The target is a bacterial Nudix hydrolase domain-containing protein.

Target sequence: MDNIEQPVIGVGAILVRPDGAVLLGYRDKPGESPSWCLPGGHVDAGESFEAAAVREIAEETGISDLRRPKLLAITQNLNSAVSVVTGAVLAKVKQEAEAFVLEPEVFTEWCWFSSGALPMPLFPASQAVLAHWQGHEPPVGWLTYPIASVA

Starting minibinder sequence: MSEELEKLGPYIWLITFQEDNYRVLIMWNRYDEETGKYIFNVHVYDPEGLVFSFTYEVSEDELEKAAEKILEEAKERLRER

Predicted structure:
Amino acid sequence: MDNIEQPVIGVGAILVRPDGAVLLGYRDKPGESPSWCLPGGHVDAGESFEAAAVREIAEETGISDLRRPKLLAITQNLNSAVSVVTGAVLAKVKQEAEAFVLEPEVFTEWCWFSSGALPMPLFPASQAVLAHWQGHEPPVGWLTYPIASVA
Amino acid sequence: MSEELEKLGPYIWLITFQEDNYRVLIMWNRYDEETGKYIFNVHVYDPEGLVFSFTYEVSEDELEKAAEKILEEAKERLRER
């Protein structure tokens, strides 16, 4: 009991504007190497991946009008000592959607990127989520379990 | 009815029903030290998305059968819809 390591179950949200751009934040936390990361967070008890995405995005960016959020897949890092599972949630937003930095201790800025010109480096779970969305193989050491079609 | 079960990690299971394409995702969310219960999130999907979800609590001595118990509960709820 005391030595059971609780899994970490989170969500990474792909917010797509009508022009095809996706939202990423610059994650710069003390003790971590900085990286570009999808908005998201942990899934609470009694919460769907889609609901967690809506809640976390509102808390992190102020964006609240997510259209048709849908869990695409579950991604998993096989090399992690702690079991980490990340849900890939796809949602559409309006072209005029604006992200504000509401958690400056975690994210220093939010930017929209063309899917063909994603920034580097990517936070590992975000890399796996985006790879699945783009129809690419998962990163080495990751597995992806499709739930719903990307299209 | 046939089903396939995949274990994604400690107390994390994905079950796929072959005929209906329903999927049940079972995930340990947290342990409640006051009650001694393991709290699971259970999500049920069809090909179009989330159909419903619920939480399920399991005592430590029942953890070995958690996937079986939770899956049976999910099946019961599917029959009632």

All structures and effects described here come from computational prediction, and binding has not been measured.

The first variant introduces Y31G into the starting binder, which serves as the initial reference, and its affinity declines in silico. Neither the tyrosine nor the glycine at this position in the binder's third strand makes a stable target contact, and binder E6 gains packing against target Y145. The contacts do not explain the decline, although glycine generally favors strand structure less than tyrosine does.

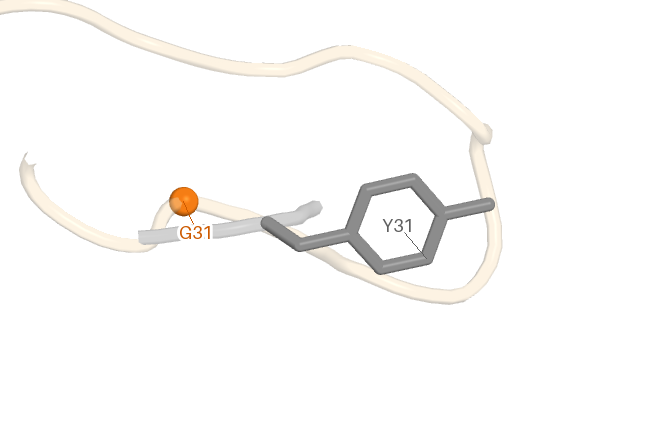
Y31G with the old binder overlaid on the new pose, the old side chain in gray and the new in orange; target residues, blue when drawn, are too distant to appear. Throughout, dashed lines are the polar contacts of just the one model drawn; the description keeps to bonds found in a majority of the models.

The L8E variant's predicted affinity for the target decreases sharply. In the reference, L8 in the first strand packs against target Y145 and hydrogen bonds through its backbone to target Q76. Glutamate keeps neither interaction, and binder K7 now meets Y145. A charged side chain is probably a poor replacement for leucine's nonpolar surface, and even the backbone bond appears sensitive to the side chain present.

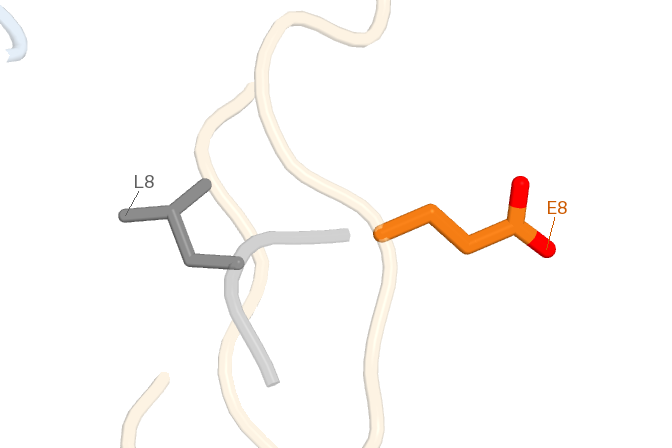
L8E with the old binder overlaid on the new pose and no target residue near enough to draw.

Together, W28I and Y31V are predicted to render the binder less potent at binding the target. The broad indole of W28, in the third strand, lies across target I4, E5, Q6 and P7, whereas isoleucine reaches only P7. V31 picks up target I4, but binder N29 loses its hydrogen bonds to the backbone of target V43 and A45. Reduced coverage of the target's N-terminal segment is a plausible cause, though the two substitutions are not separated.

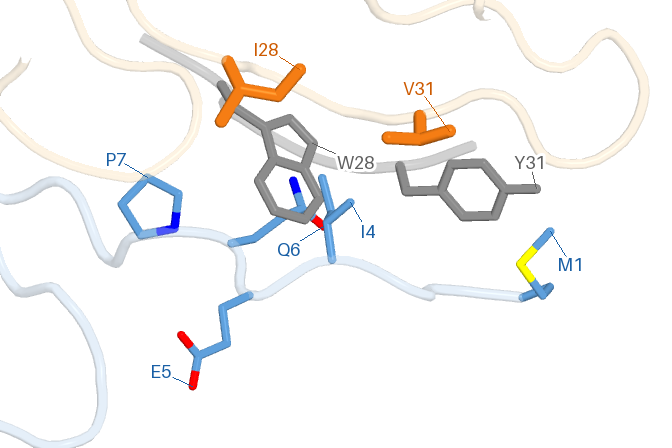
W28I and Y31V with target M1, I4, E5, Q6 and P7.

Following L8F, the binder is expected to bind much less tightly. Phenylalanine preserves the backbone hydrogen bond to target Q76 and the packing against Y145, and it also reaches target I74. The contacts alone therefore do not account for the loss. The rigid ring may fit this site less comfortably than leucine, even while touching more of it.

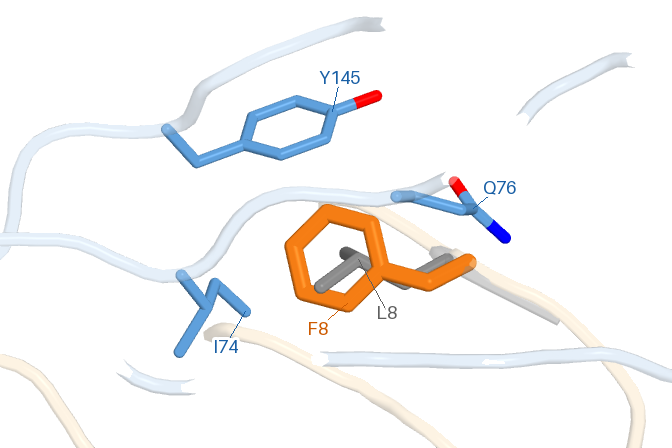
L8F with target I74, Q76 and Y145.

The variant combining R23Y and N29G, both in the third strand, declines in computed affinity relative to the reference. R23 hydrogen bonds to the backbone of target P146, while tyrosine finds no lasting partner. N29 bonds through its own backbone to target Q6, bonds to the backbone of target V43 and A45, and rests against A45; glycine merely grazes target P7. The binder also shifts, taking L25 away from target F49 and I74 and M27 away from target I9, while Y11 settles against target E5 and P7. Losing polar anchors at both positions may let the strand slip.

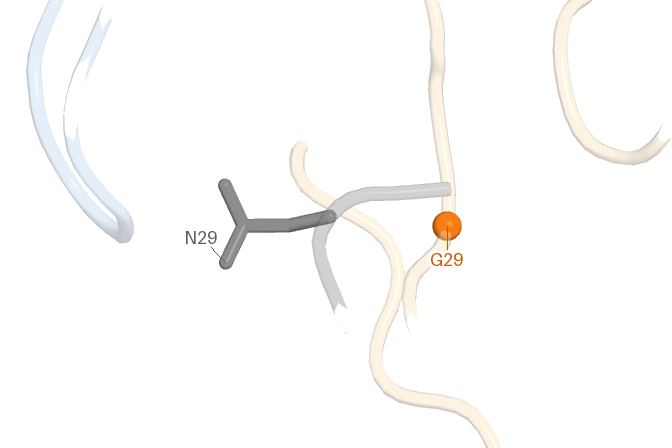
N29G with the old binder superimposed on the new pose and no target residue within drawing distance.

The R23E variant's predicted affinity is roughly maintained, and the starting design remains the reference. Glutamate cannot donate arginine's hydrogen bond to the backbone of target P146 and only brushes P146 and I147, while binder E6 gains contact with target Y145. Tolerance of a charge reversal suggests that neither this bond nor the positive charge is essential in the starting design.

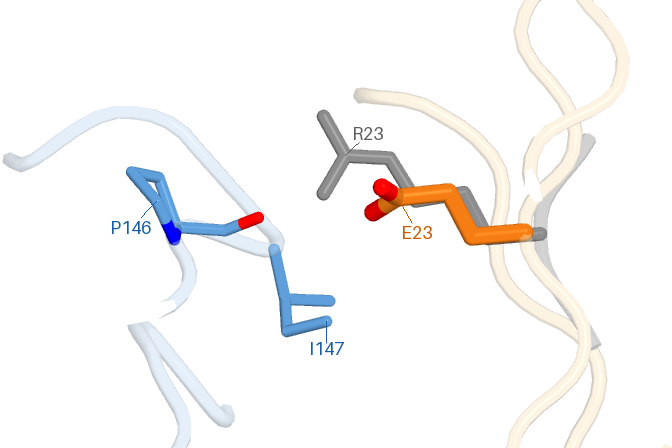
R23E with target P146 and I147.

Pairing L14F with R23V renders the modelled binder neither clearly more nor less potent, and the pair is not kept. In the second strand, L14 packs against target Y145, and phenylalanine extends that contact to I147. V23 gives up the hydrogen bond to target P146 and has only marginal contact with I147. Binder E6 and L8 gain packing against target Y145 and Q76, respectively. The added packing may offset the lost bond, or both substitutions may simply be close to neutral.

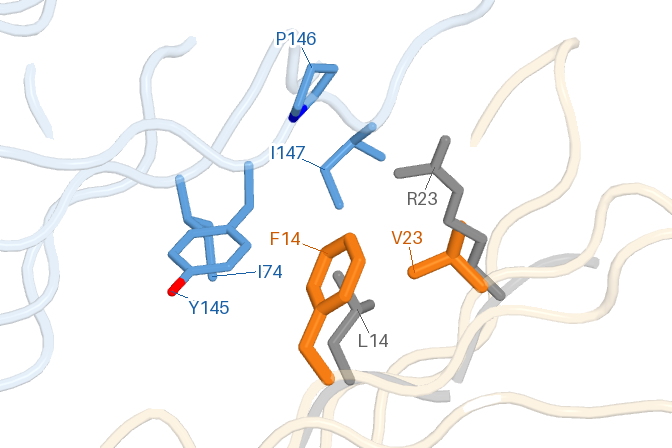
L14F and R23V with target I74, Y145, P146 and I147.

Following R23K and M27N, the binder is predicted to bind more tightly, and this variant becomes the reference. Lysine keeps the hydrogen bond to the backbone of target P146 and adds packing against I147. Farther along the third strand, asparagine retains methionine's contact with target I9 but not with F49. Binder L50 gains contact with target E50, and binder H43 loses its bond to the backbone of target E47. Lysine's flexible chain and terminal amine may suit a site offering both nonpolar surface and a carbonyl, but the gain cannot be assigned to either substitution alone.

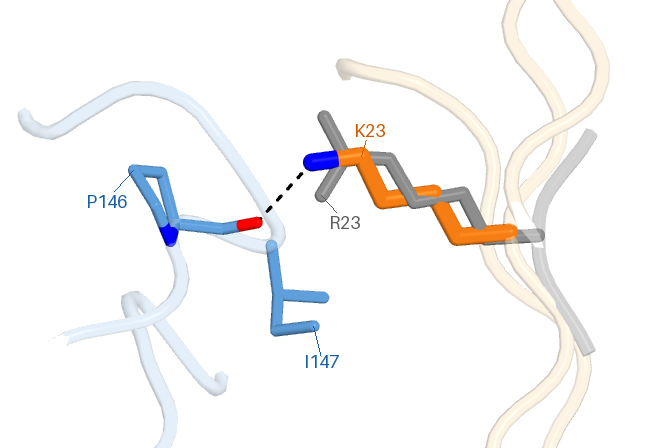
R23K with target P146 and I147.

In silico, the Y11A variant's affinity declines relative to the new reference. Y11 sits in the loop before the second strand and, in this design, packs against target I4. Alanine makes no stable contact. The loop probably needs a larger side chain to reach the target's N-terminal segment.

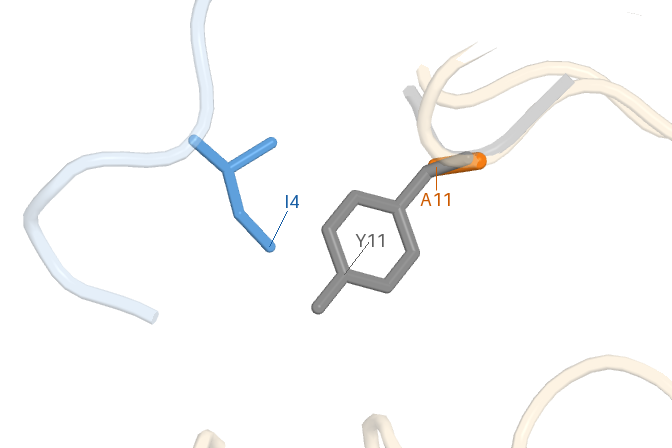
Y11A with target I4.

With L8F and L25Y together, predicted affinity decreases greatly, and the binder can no longer be placed reliably on the target. In the reference, L8 engages target Q76 and Y145, and L25 in the third strand lies against target F49 and I74. Aromatic rings at both sites may crowd the interface. Because L8F alone is already strongly unfavorable in the starting design, the contribution of L25Y is unknown.

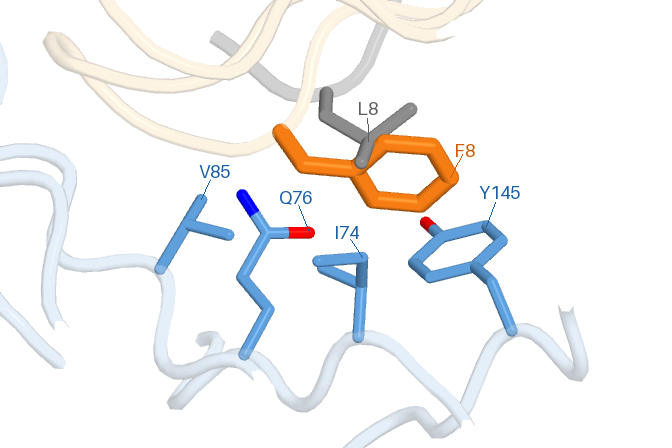
L8F with target I74, Q76, V85 and Y145, the variant overlaid on the earlier design's pose.

E48R leaves the binder about as potent as the reference in the prediction and is not carried forward. Both glutamate and arginine at this loop position make only glancing contact with target K70. Replacing an acid with a base near a lysine might seem costly, but the residues are probably too loosely associated for charge to matter much.

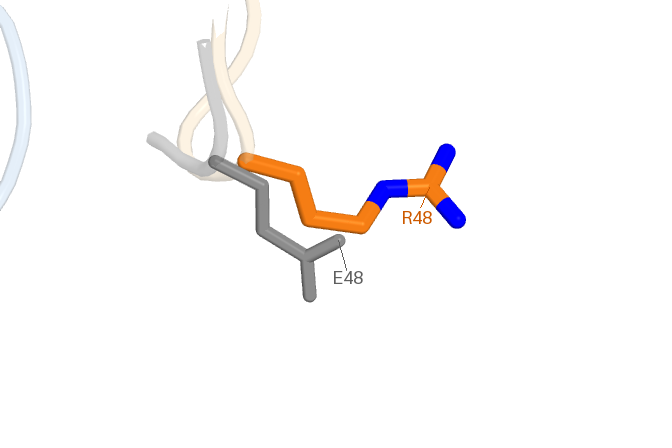
E48R, with no target residue close enough to be shown.

Following L25I, the binder is expected to bind more tightly, and the substitution joins R23K and M27N in the reference. Isoleucine keeps leucine's contacts with target F49 and I74 and also reaches I147. Elsewhere, binder I12 gains packing against target V85, and binder Y45 both packs against and hydrogen bonds to target E50. Since leucine and isoleucine are isomers, the benefit likely comes from shape. Branching at the beta carbon suits a strand and may seat the binder better on this hydrophobic patch.

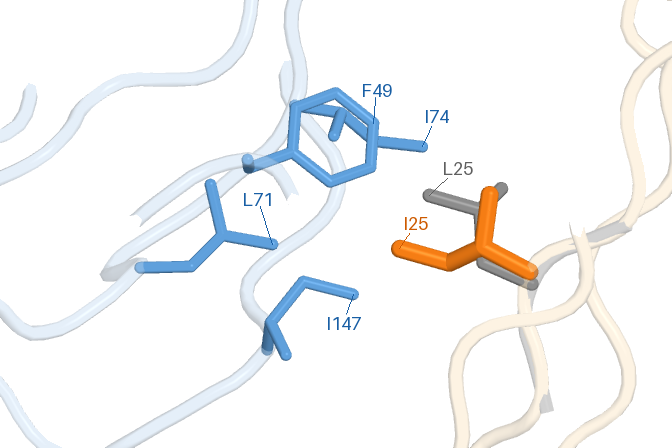
L25I with target F49, L71, I74 and I147.

The variant carrying K23M and W28T falls far below the reference in computed affinity and yields no dependable binding arrangement. Methionine cannot supply the side-chain hydrogen bond that K23 makes to the backbone of target P146, and threonine offers little of the surface that W28 lays against target Q6 and P7. The third strand may thus be weakened at two separate points, although the share of each is unresolved.

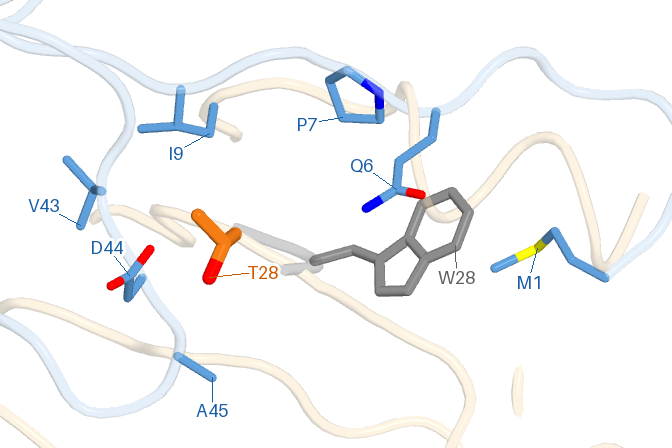
W28T with target M1, Q6, P7, I9, V43, D44 and A45, the variant overlaid on the earlier design's pose.

For the variant with N29D and A66V, predicted affinity decreases. Aspartate keeps the backbone bond to target Q6 and the packing against A45, but loses the hydrogen bonds to the backbone of target V43 and A45. Binder Y11 also leaves target I4. Position 66, in the binder's helix, has no stable target contact with either side chain. The likelier cause is that a carboxylate, unlike asparagine's amide, cannot donate to backbone carbonyls, though an effect of A66V on the fold is not excluded.

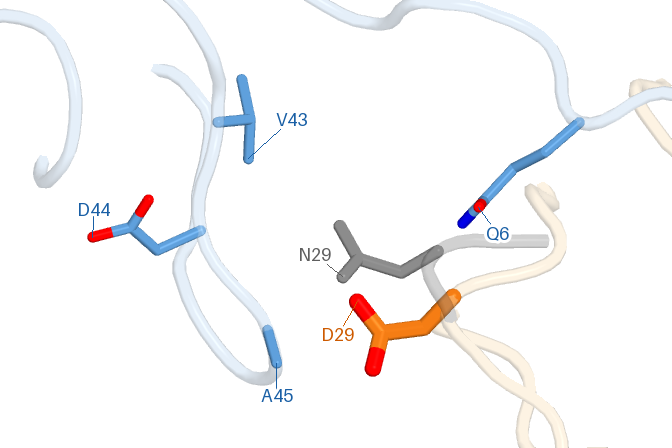
N29D with target Q6, V43, D44 and A45.

L8Y with L63I renders the binder less potent in the prediction. Tyrosine reproduces leucine's packing against target I74, Q76 and Y145 and its backbone bond to Q76, but binder I25 loses contact with I74. Loop position 63 does not engage the target before or after. The larger ring may disturb neighboring packing, which would agree with the result for L8F, although L8Y is not tested alone.

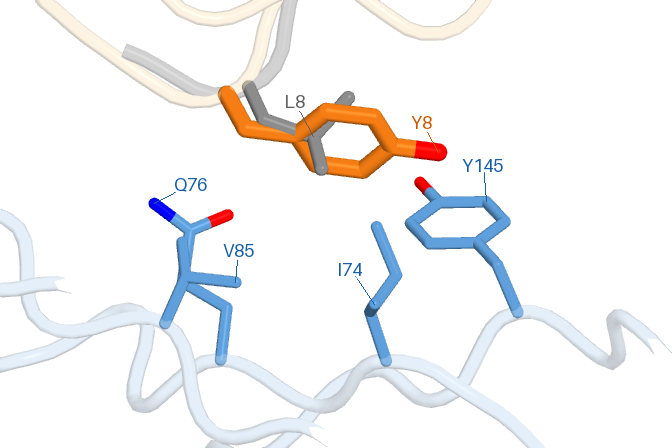
L8Y with target I74, Q76, V85 and Y145.

Following K23L, the binder is predicted to bind less tightly. Lysine's hydrogen bond to target P146 and contact with I147 give way to leucine packing against target I74 and Y145. The binder shifts, and its Y11, I12 and I25 lose target I4, V85 and I74, respectively. Since R23E loses the same bond at little cost, the penalty may come mainly from leucine favoring a different hydrophobic site and drawing the binder out of position.

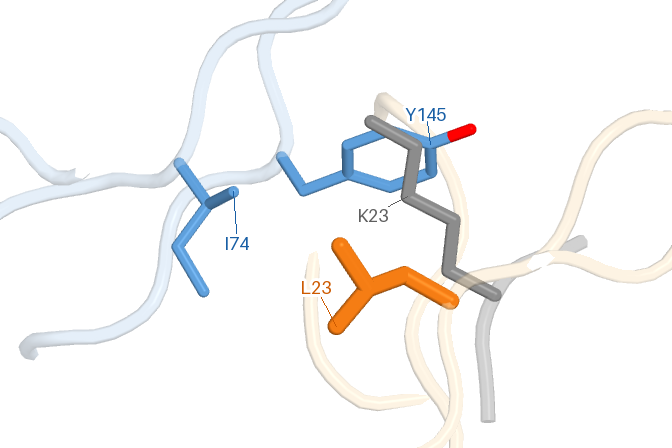
K23L with target I74 and Y145, the old binder overlaid on the new pose.

In silico, the variant with I12S and Y38E declines steeply in affinity, and its position on the target becomes uncertain. In the reference, I12 in the second strand packs against target P7, I9 and V85, and Y38 in the fourth strand hydrogen bonds to the backbone of target M1. A small, polar serine would probably leave that nonpolar cluster poorly filled, and glutamate may not reproduce tyrosine's bond. Either or both could underlie the loss.

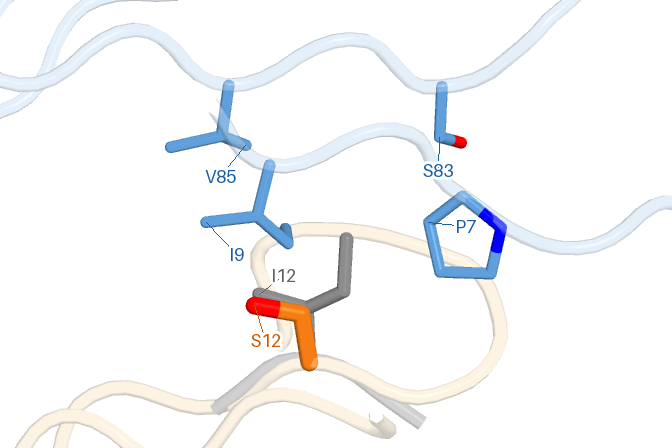
I12S with target P7, I9, S83 and V85, the variant overlaid on the earlier design's pose.

With L8K and I39A, predicted affinity for the target decreases sharply. Lysine retains the backbone bond to target Q76 and contact with Y145, but no longer packs against I74 or Q76. In the fourth strand, alanine loses the faint contact of I39 with target A45. Binder E6 and I12 also lose target Y145 and I9, respectively. As with L8E, a charge seems ill suited to position 8, although shortening I39 could also weaken the binder's own packing.

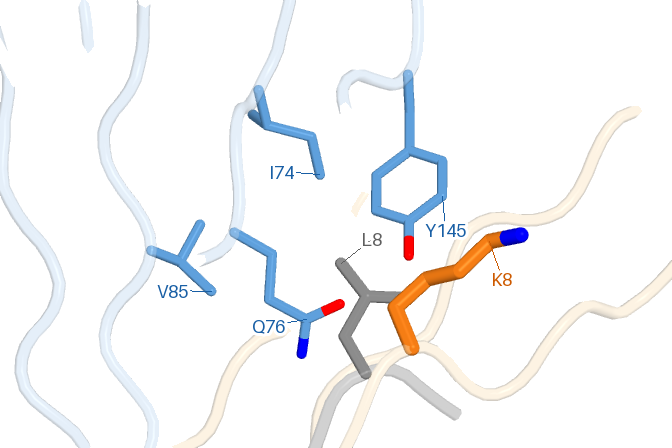
L8K with target I74, Q76, V85 and Y145.

D46I and L63E together leave the binder's predicted potency about unchanged, and neither is adopted. In the fourth strand, D46 only skims target I147, and isoleucine likewise skims I147 and A148. Position 63 still makes no stable target contact. Binder P47 gains a backbone-to-backbone hydrogen bond with target S149, with no evident net benefit, perhaps because it lies at the edge of the interface.

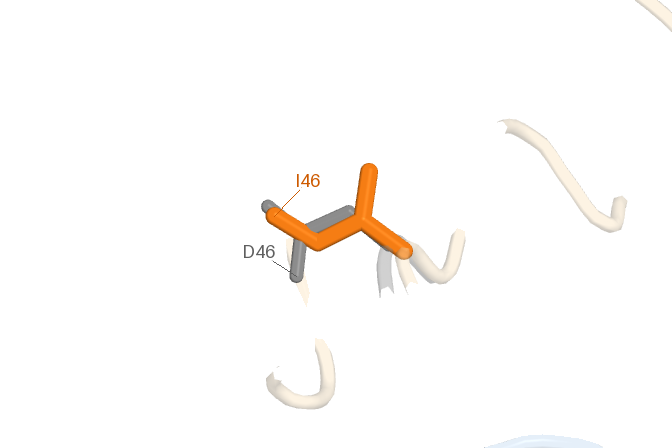
D46I, with no target residue near enough to appear.

The best design overall carries R23K, L25I and M27N and is predicted to bind far better than the starting binder, with a confidently modelled interface.

Final sequence: MSEELEKLGPYIWLITFQEDNYKVIINWNRYDEETGKYIFNVHVYDPEGLVFSFTYEVSEDELEKAAEKILEEAKERLRER

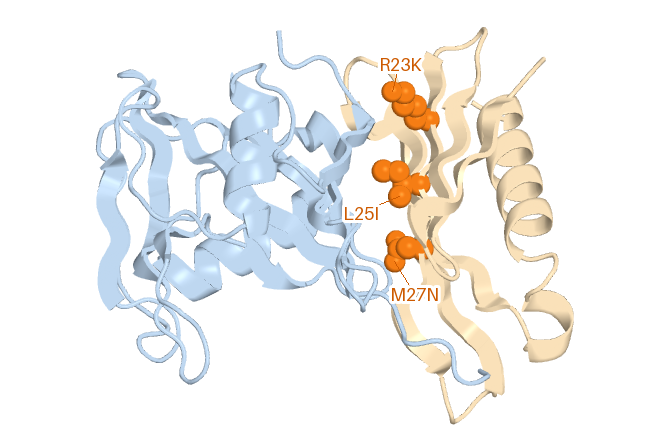
The final complex, with the target in pale blue, the binder in pale orange and the side chains changed by R23K, L25I and M27N as orange spheres.

For this target, the predictions favor a sheet that presents medium-sized aliphatic side chains to the hydrophobic surface: binder L8 against target I74, Q76 and Y145, binder I12 against target P7, I9 and V85, and binder I25 against target F49, I74 and I147. Shape appears to matter more than bulk, with leucine preferred at position 8 and isoleucine over leucine at 25. Large aromatics are favored at binder positions 11 and 28, where they cover the target's N-terminal segment.

Around this core, the predictions favor side chains that hydrogen bond to the target's backbone, notably asparagine at binder position 29 for target V43 and A45. Lysine at 23 and asparagine at 27 are favored as a pair, while binder positions 46 and 48 appear tolerant but offer no gain in the variants tried. The predictions argue against charged or aromatic residues at position 8, alanine at 11, leucine at 23 and glycine at 31. On the evidence of paired substitutions only, they also disfavor a small polar residue at 12, smaller side chains at 28 and loss of the amide at 29.